The target is an acetyltransferase from Lactococcus.

Target sequence: MELKSERISIREFRADDVTDLYEILGDEKVMFYCEPAYSFEMTKAFLIEFCLGKRPVPAFALVLKTSGKVIGYLLFKSLDSKNEKLFELGWWINQKFWRQGFAYEACQLLINHAFTEKIADRIVSETIDQNRAKSLMEKLGMTKIELEKRQEKDNSGLLHDVIWYELKNK

Starting minibinder sequence: SKTYSLANSPMMPSREVGRKMMRELRKLYRQGLSEEELRERAKEILKKYDFGELEIEAFLDRILRAVRQ

Predicted complex (target, then binder):
């Protein structure tokens, strides 16, 4: 249950991750395309109830190996599907660690594990951030499957198309 | 006007589930209940969508603000 590469590891969350997680989910720029940034109390409640409390485990800590700091939140949640093991993938990276390839490394590590171990048949992601997230999904080899004309707002109120991507296990 | 959506939230499993929950909450809001009744029944809806007690306490006010807008 702990995945490792040269710079990072991916593991389940722990109760003492709250401060590092707050640095991510409490950041307005990190959360811009999702929802308003969390307060510390919201982050603590979320860590306890969702990250630690839900089964199967829906989310994982992205840890920088050199410092032990949690620098990312990775959603990897089973979606109920009758005929396949379908998962949703999402990522939120601490702003200080952007543009260093961490999102790509983490997603690749998680996807490779899930496919090799037959955990997932298909992985989906959605985004309204057409610049950064779309680029990453394409770099991971994901294929666009849907454009939703029902637009979603970012935290400034600007409407965006919703783009769905998928990756299938071969 | 600012709009708050749980559809792309780290806590929701998918945008579809988040939208469904918000539709139920808006339907409840449109019934014109007292503030106390709205909060009580909104908590029941959040529990239906698998929110824990600490999450309900921390997030309810923000969620209801989004519902009212």

All structures and binding effects described here come from computer modelling rather than measurement.

The first round makes the mutation R62H in the binder's fourth helix, and predicted binding is essentially unchanged. The arginine forms a salt bridge with target E35, hydrogen-bonds to the backbone of target P36 and A37, and rests against P36, Y38 and M42. Histidine gives up the salt bridge and the backbone bonds, but hydrogen-bonds to E35 and covers much the same surface. A positive charge therefore seems dispensable here. The starting design remains the reference against which mutations are compared.

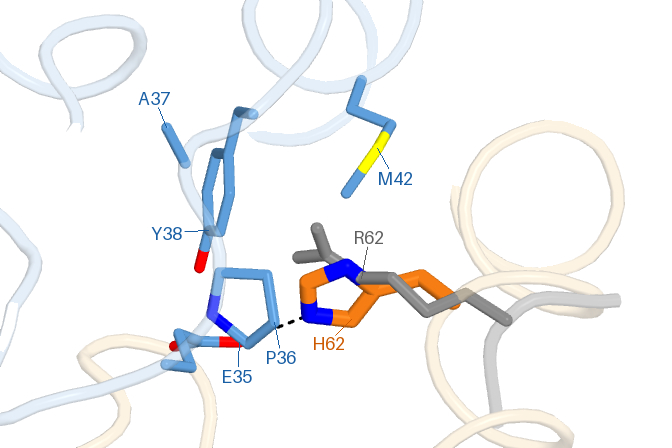
R62H beside target E35, P36, A37, Y38 and M42, with the old side chain in gray, the new one in orange and target residues in blue. In every panel, a dashed line is a polar contact in that particular model; the text follows the consensus of the predictions, so the two can differ.

Y4R/L6A, in the first helix, is predicted to be neutral. Binder Y4 lies against target E35 and P36 and hydrogen-bonds to E35, which L6 only grazes. The variant sits differently: R4 brushes target W91, I93, W98 and R132, while A6 meets W91 and forms a hydrogen bond with it through their backbones. One set of contacts appears to substitute for another, and the reference is retained.

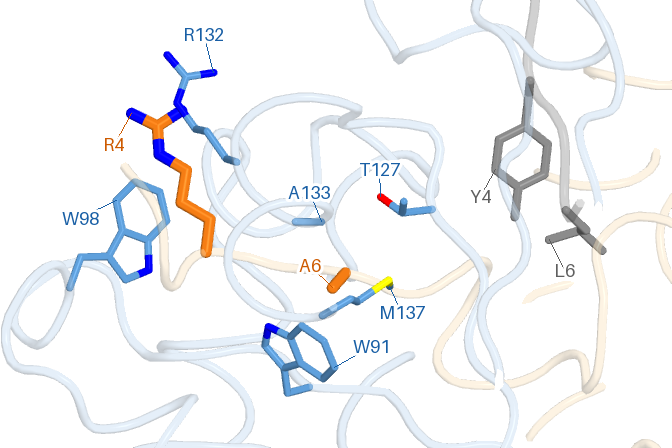
Y4R/L6A near target W91, W98 and R132, with the old binder superimposed on the new pose.

With L54F/A58Y, predicted binding is greatly reduced, and the pair is discarded. In the reference, binder L54 fits against target A45, I48 and E49, and A58, one helical turn along, touches target M42. The variant cannot be placed reliably on the target. Two aromatic rings may be too bulky for this face of the fourth helix, although their effects cannot be separated.

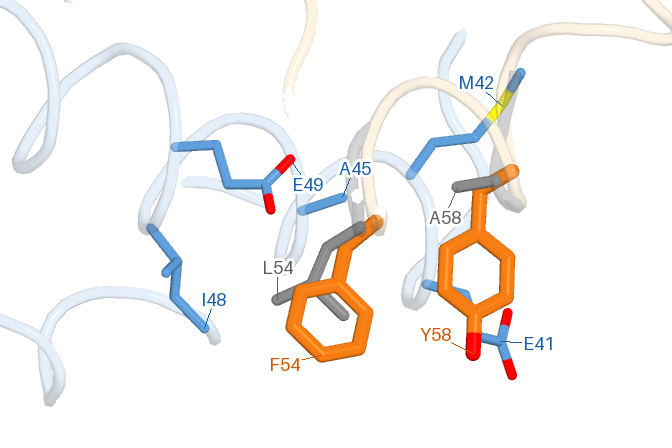
L54F/A58Y with target E41, M42, A45, I48 and E49.

Round four, M11F/R19E, is predicted to weaken binding. In the loop after the binder's first helix, F11 keeps the methionine's contact with target F46 and also reaches F50. In the second helix, E19 loses the arginine's salt bridges to target E148 and E152. Placing an acid near these carboxylates could be costly, but the loop also loses hydrogen bonds, from binder S9 to target E35 and from binder P10 to target Y73. Either mutation could be responsible, and neither is kept.

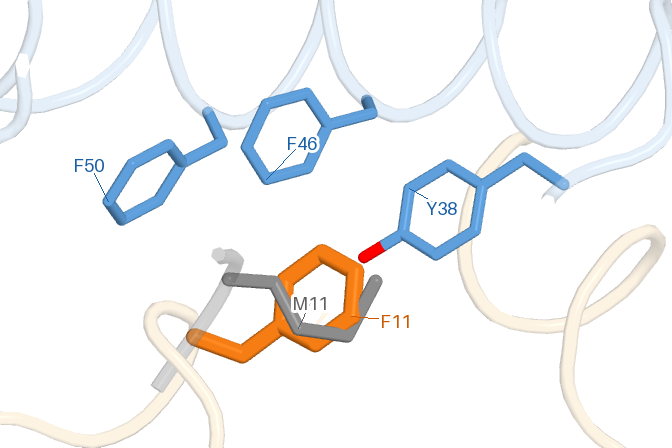
M11F with target Y38, F46 and F50.

A58F alone is predicted to be deleterious. The ring extends the alanine's contact with target M42 to E41, while binder E55 loses touch with target A45. The likely reading is that a large side chain props the two helices apart, so that covering more surface at one position spoils the fit nearby. Alanine stays.

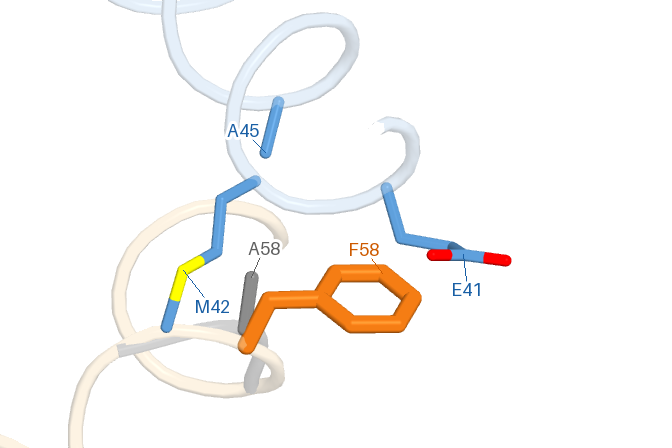
A58F with target E41, M42 and A45.

Y4P/R19N leaves predicted binding about where it was and is not adopted. The tyrosine's contacts with target E35 and P36 disappear, as do the arginine's salt bridges to target E148 and E152, and neither replacement finds a lasting partner. Binder N8 gains a contact with target E126. The lost interactions, convincing as they look, apparently contribute little overall. Removal of these salt bridges is thus unlikely to be the whole explanation for round four.

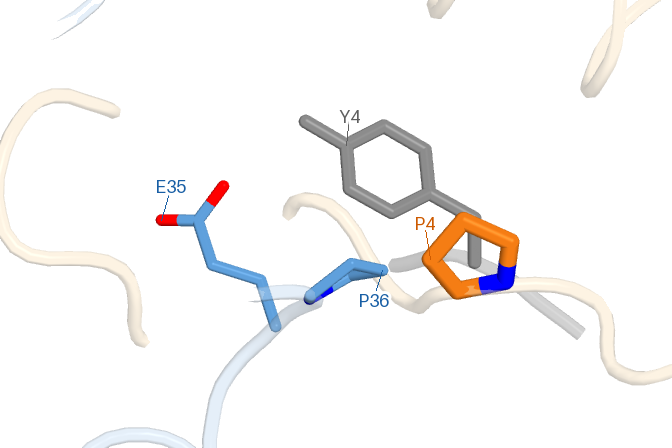
Y4P with target E35 and P36.

The R15D/A58Q variant is predicted to bind far worse and is set aside. Binder R15, in the second helix, forms a salt bridge with target E126 and lies against E152 and V162, whereas D15 touches only L79. Q58 spreads over target E41, M42 and A45, and the binder settles in a new position, with its E55 close to the like-charged target E49. Both an acid facing an acidic patch and crowding at position 58 are plausible causes.

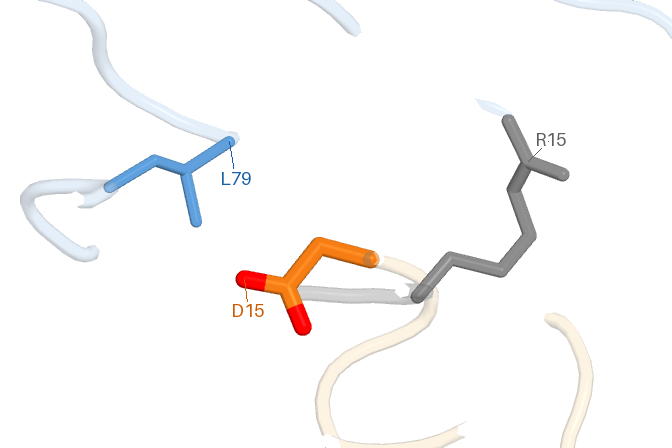
R15D with target L79, the old binder being superimposed on the new pose.

In round eight, K2N/E55M improves predicted binding and becomes the reference. At the binder's N terminus, K2 has no persistent partner, and N2 only skims target N155 and G157. In the fourth helix, M55 preserves the glutamate's contacts with target A45 and E49, adds F46, and makes a backbone hydrogen bond to E49, as binder G52 now does too. Methionine removes a negative charge beside E49 and offers a flexible, nonpolar chain to an aromatic neighbour. That makes it the likelier contributor, though it is not tested alone.

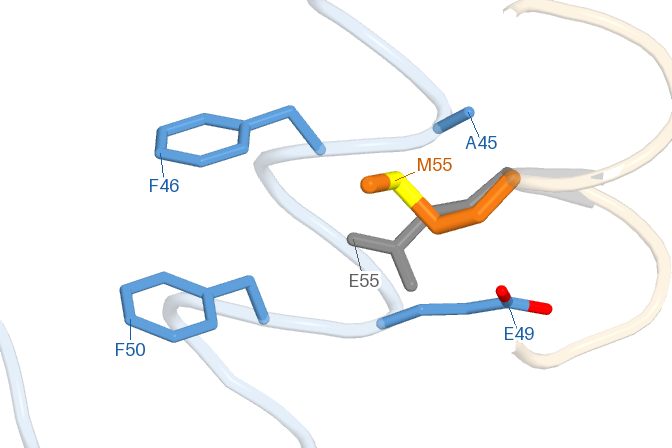
E55M with target A45, F46, E49 and F50.

G52N/F59M is predicted to weaken binding severely, so the reference stands. Binder G52 lies in the loop entering the fourth helix, where its backbone bonds to target E49, and binder F59 rests on target Y38 and M42. Modelling yields no dependable arrangement for the variant. Glycine may permit a turn that asparagine makes less readily, or methionine may be a poor substitute for the flat ring.

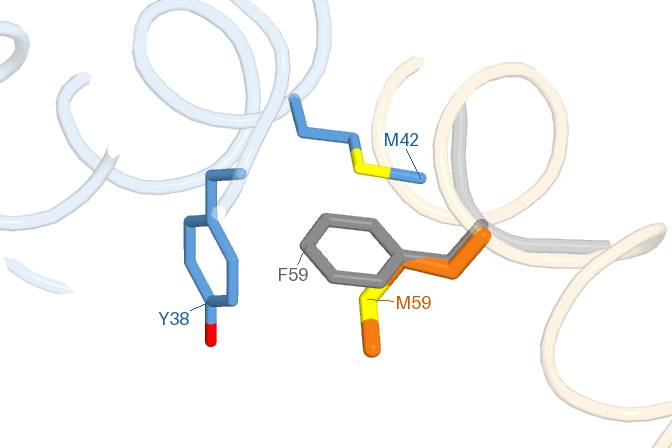
F59M with target Y38 and M42, the variant being superimposed on the earlier design's pose.

Predicted binding is much weaker with A7S/F59P, which is dropped. Binder A7, in the first helix, has no consistent contact to lose, and the variant's placement is too uncertain to assign new ones. Proline at 59 removes the ring that meets target Y38 and M42, and it lacks the backbone NH needed within a helix. Suspicion falls on position 59, the one mutation site shared with the previous round.

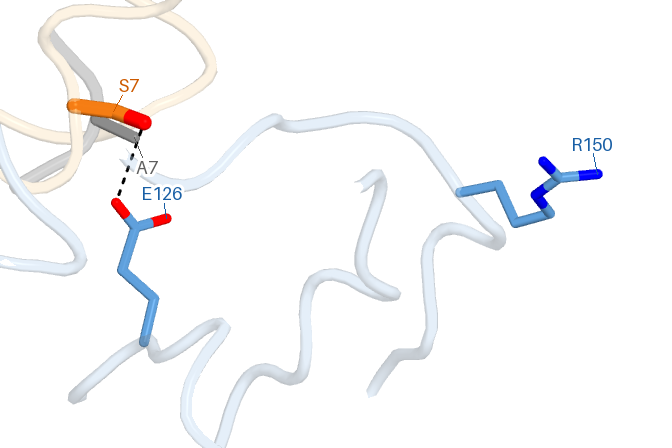
A7S with target E126 and R150.

S1D/R62M is predicted to have no appreciable effect. M62 touches target E35, P36 and M42 but cannot make the arginine's hydrogen bonds to the backbone of P36 and A37. The binder also repositions, its first residue exchanging a backbone bond to target K153 for a salt bridge with target R99. Nonpolar contact may be adequate at 62, or the new terminal contacts may offset a loss. The reference does not change.

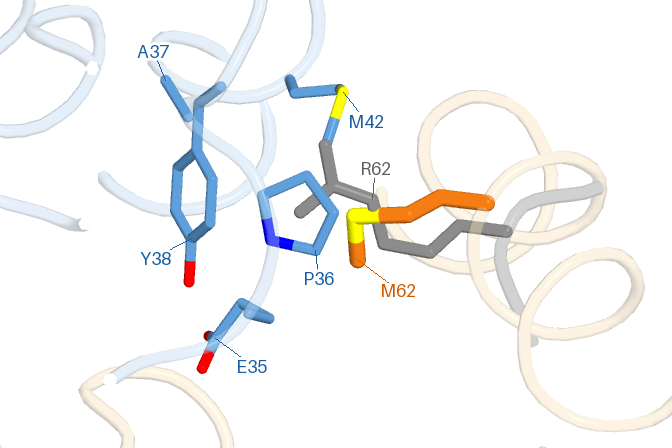
R62M with target E35, P36, A37, Y38 and M42.

Round twelve tests R62Y, which is predicted to be beneficial and is carried forward. In the reference, the arginine touches target P36 and M42 and bonds to the backbone of P36 and A37. Tyrosine keeps both side-chain contacts and the bond to P36, and adds contact with target Y38 and a hydrogen bond to E35. Its advantage probably lies in pairing a broad ring with a far-reaching hydroxyl. Histidine reached Y38 and E35 without the backbone bond, while the methionine side chain made no hydrogen bonds.

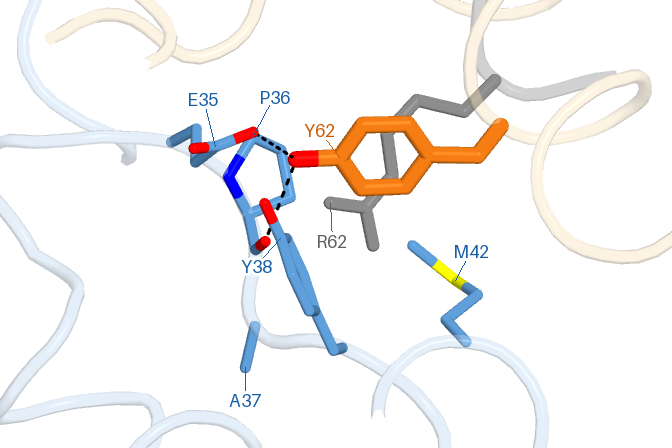
R62Y with target E35, P36, A37, Y38 and M42.

M55S/A58N reduces predicted binding and is not retained. S55 hydrogen-bonds to target E49 but abandons the methionine's contacts with A45 and F46, and N58 reaches beyond target M42 to E41 and A45. As the binder moves, its R15 and R19 gain salt bridges to target E152, while its P10 loses hold of target L75 and K77. The added polar interactions seem not to repay the loss of a close nonpolar fit.

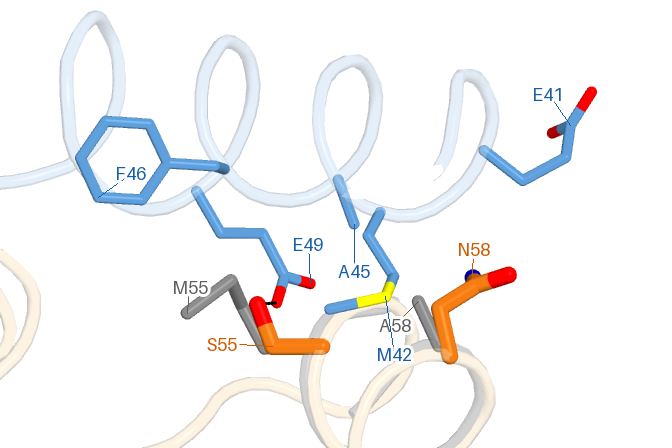
M55S/A58N with target E41, M42, A45, F46 and E49.

For S5D, in the first helix, predicted binding is effectively the same. Neither serine nor aspartate engages the target consistently, as expected of a position facing solvent. Binder R15 and R19 no longer lie near the positively charged target R150, but this brings no evident benefit, and the reference keeps its serine.

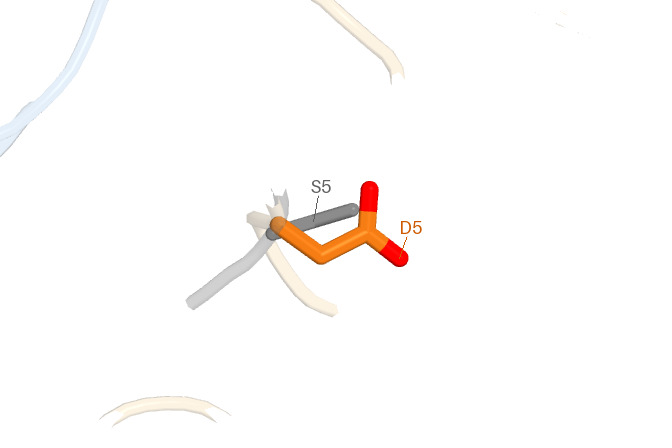
S5D, with no target residue close enough to be drawn.

L54A/A58S is predicted to bind worse, leaving the reference in place. A54 retains the backbone bond and contact with target E49 but is too short to reach A45 and I48 as leucine does. S58 still touches target M42. The binder reorients, with its Y4 moving to target W91, W98 and R132 and its N8 and P10 losing contacts. Lost hydrophobic burial at 54 is a reasonable explanation, although a hydroxyl against M42 may also be unfavorable.

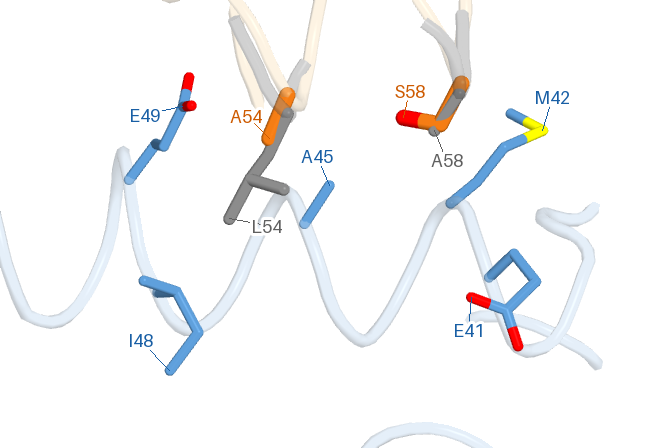
L54A/A58S with target E41, M42, A45, I48 and E49.

The conservative pair Y4F/R19K is predicted to be neutral and is not taken up. Binder Y4 touches target K153 in this reference, whereas F4 only just reaches E152. R19 sits near the like-charged target R150, and K19 has no regular partner. Together with the earlier substitutions, this suggests that neither the tyrosine nor the arginine is essential.

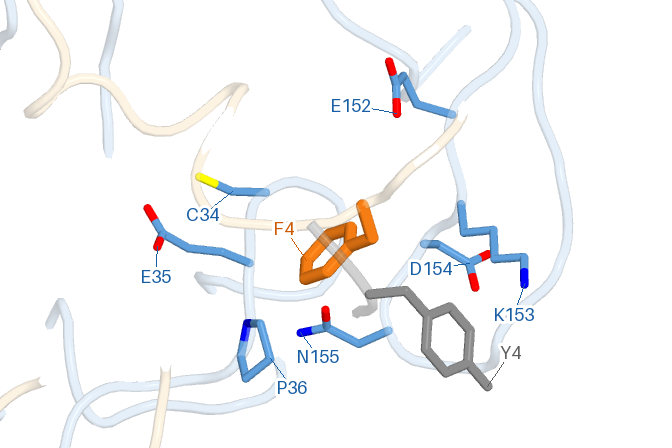
Y4F with target E35, P36, E152 and K153.

In round seventeen, S5D/M12F is predicted to strengthen binding and becomes the reference. D5 now lies near target E152, an unpromising pairing of charges. In the binder's loop, F12 makes the same backbone hydrogen bond to target K77 as methionine did, while the adjacent M11 loses contact with target F46 and F50. Because S5D alone was neutral on the same reference, the gain probably comes from M12F or from the combination. The contacts do not explain it.

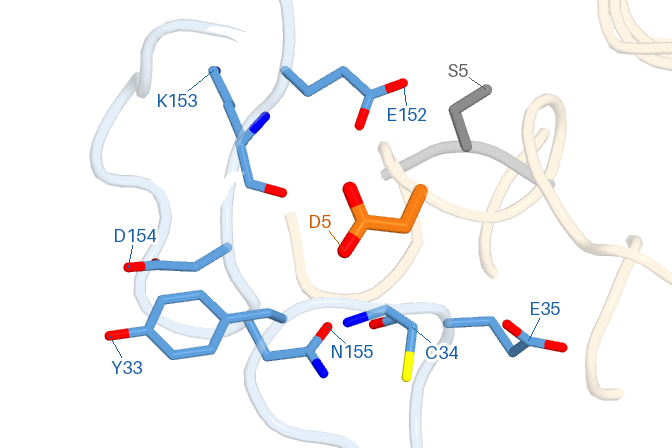
S5D with target E35, E152, K153 and D154.

This last reference is the best design overall. It carries K2N/S5D/M12F/E55M/R62Y, has a confidently modelled interface, and is predicted to bind far better than the starting design.

Final sequence: SNTYDLANSPMFPSREVGRKMMRELRKLYRQGLSEEELRERAKEILKKYDFGELMIEAFLDYILRAVRQ

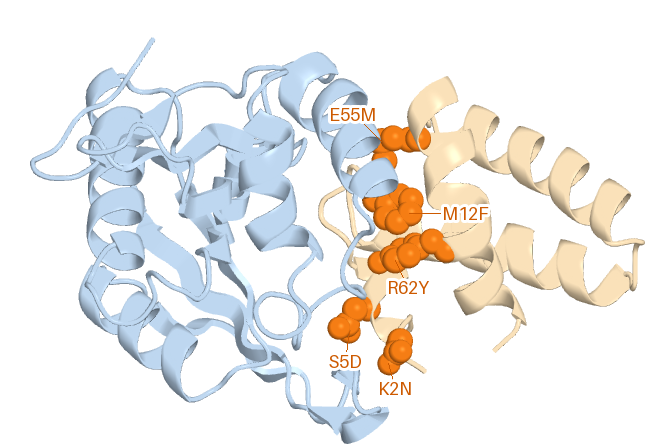
The whole final complex, with the target in pale blue, the binder in pale orange and side chains that differ from the start as orange spheres.

On this target, the predictions favor a binder helix with a closely fitting, mostly nonpolar face laid along target residues 35 to 49. Binder position 54 suits leucine against target A45 and I48, and 55 suits methionine against A45 and F46. Position 58 is best left as alanine against target M42, and 59 as phenylalanine against Y38, M42 and F46. At 62, tyrosine combines ring contact with hydrogen bonding at the target's 35–38 loop. At the start of this helix, the backbone of binder residues 52 to 55, including a glycine at 52, bonds to target E49.

The supporting contacts are salt bridges from binder R15 to target E126 and E148 and from binder D50 to target K54, along with the binder's 9–12 loop, which bonds to target E35 and K77 and appears to prefer phenylalanine at 12. Binder positions 4 and 19 and the N terminus look more tolerant.

The predictions argue against larger or polar residues at 58, aromatic bulk or truncation at 54, a small polar residue at 55, replacement of G52 or F59, and acids at 15 or 19 facing the target's glutamates. Of these, only the cost of A58F is established by a single mutation, and the rest are inferred from pairs.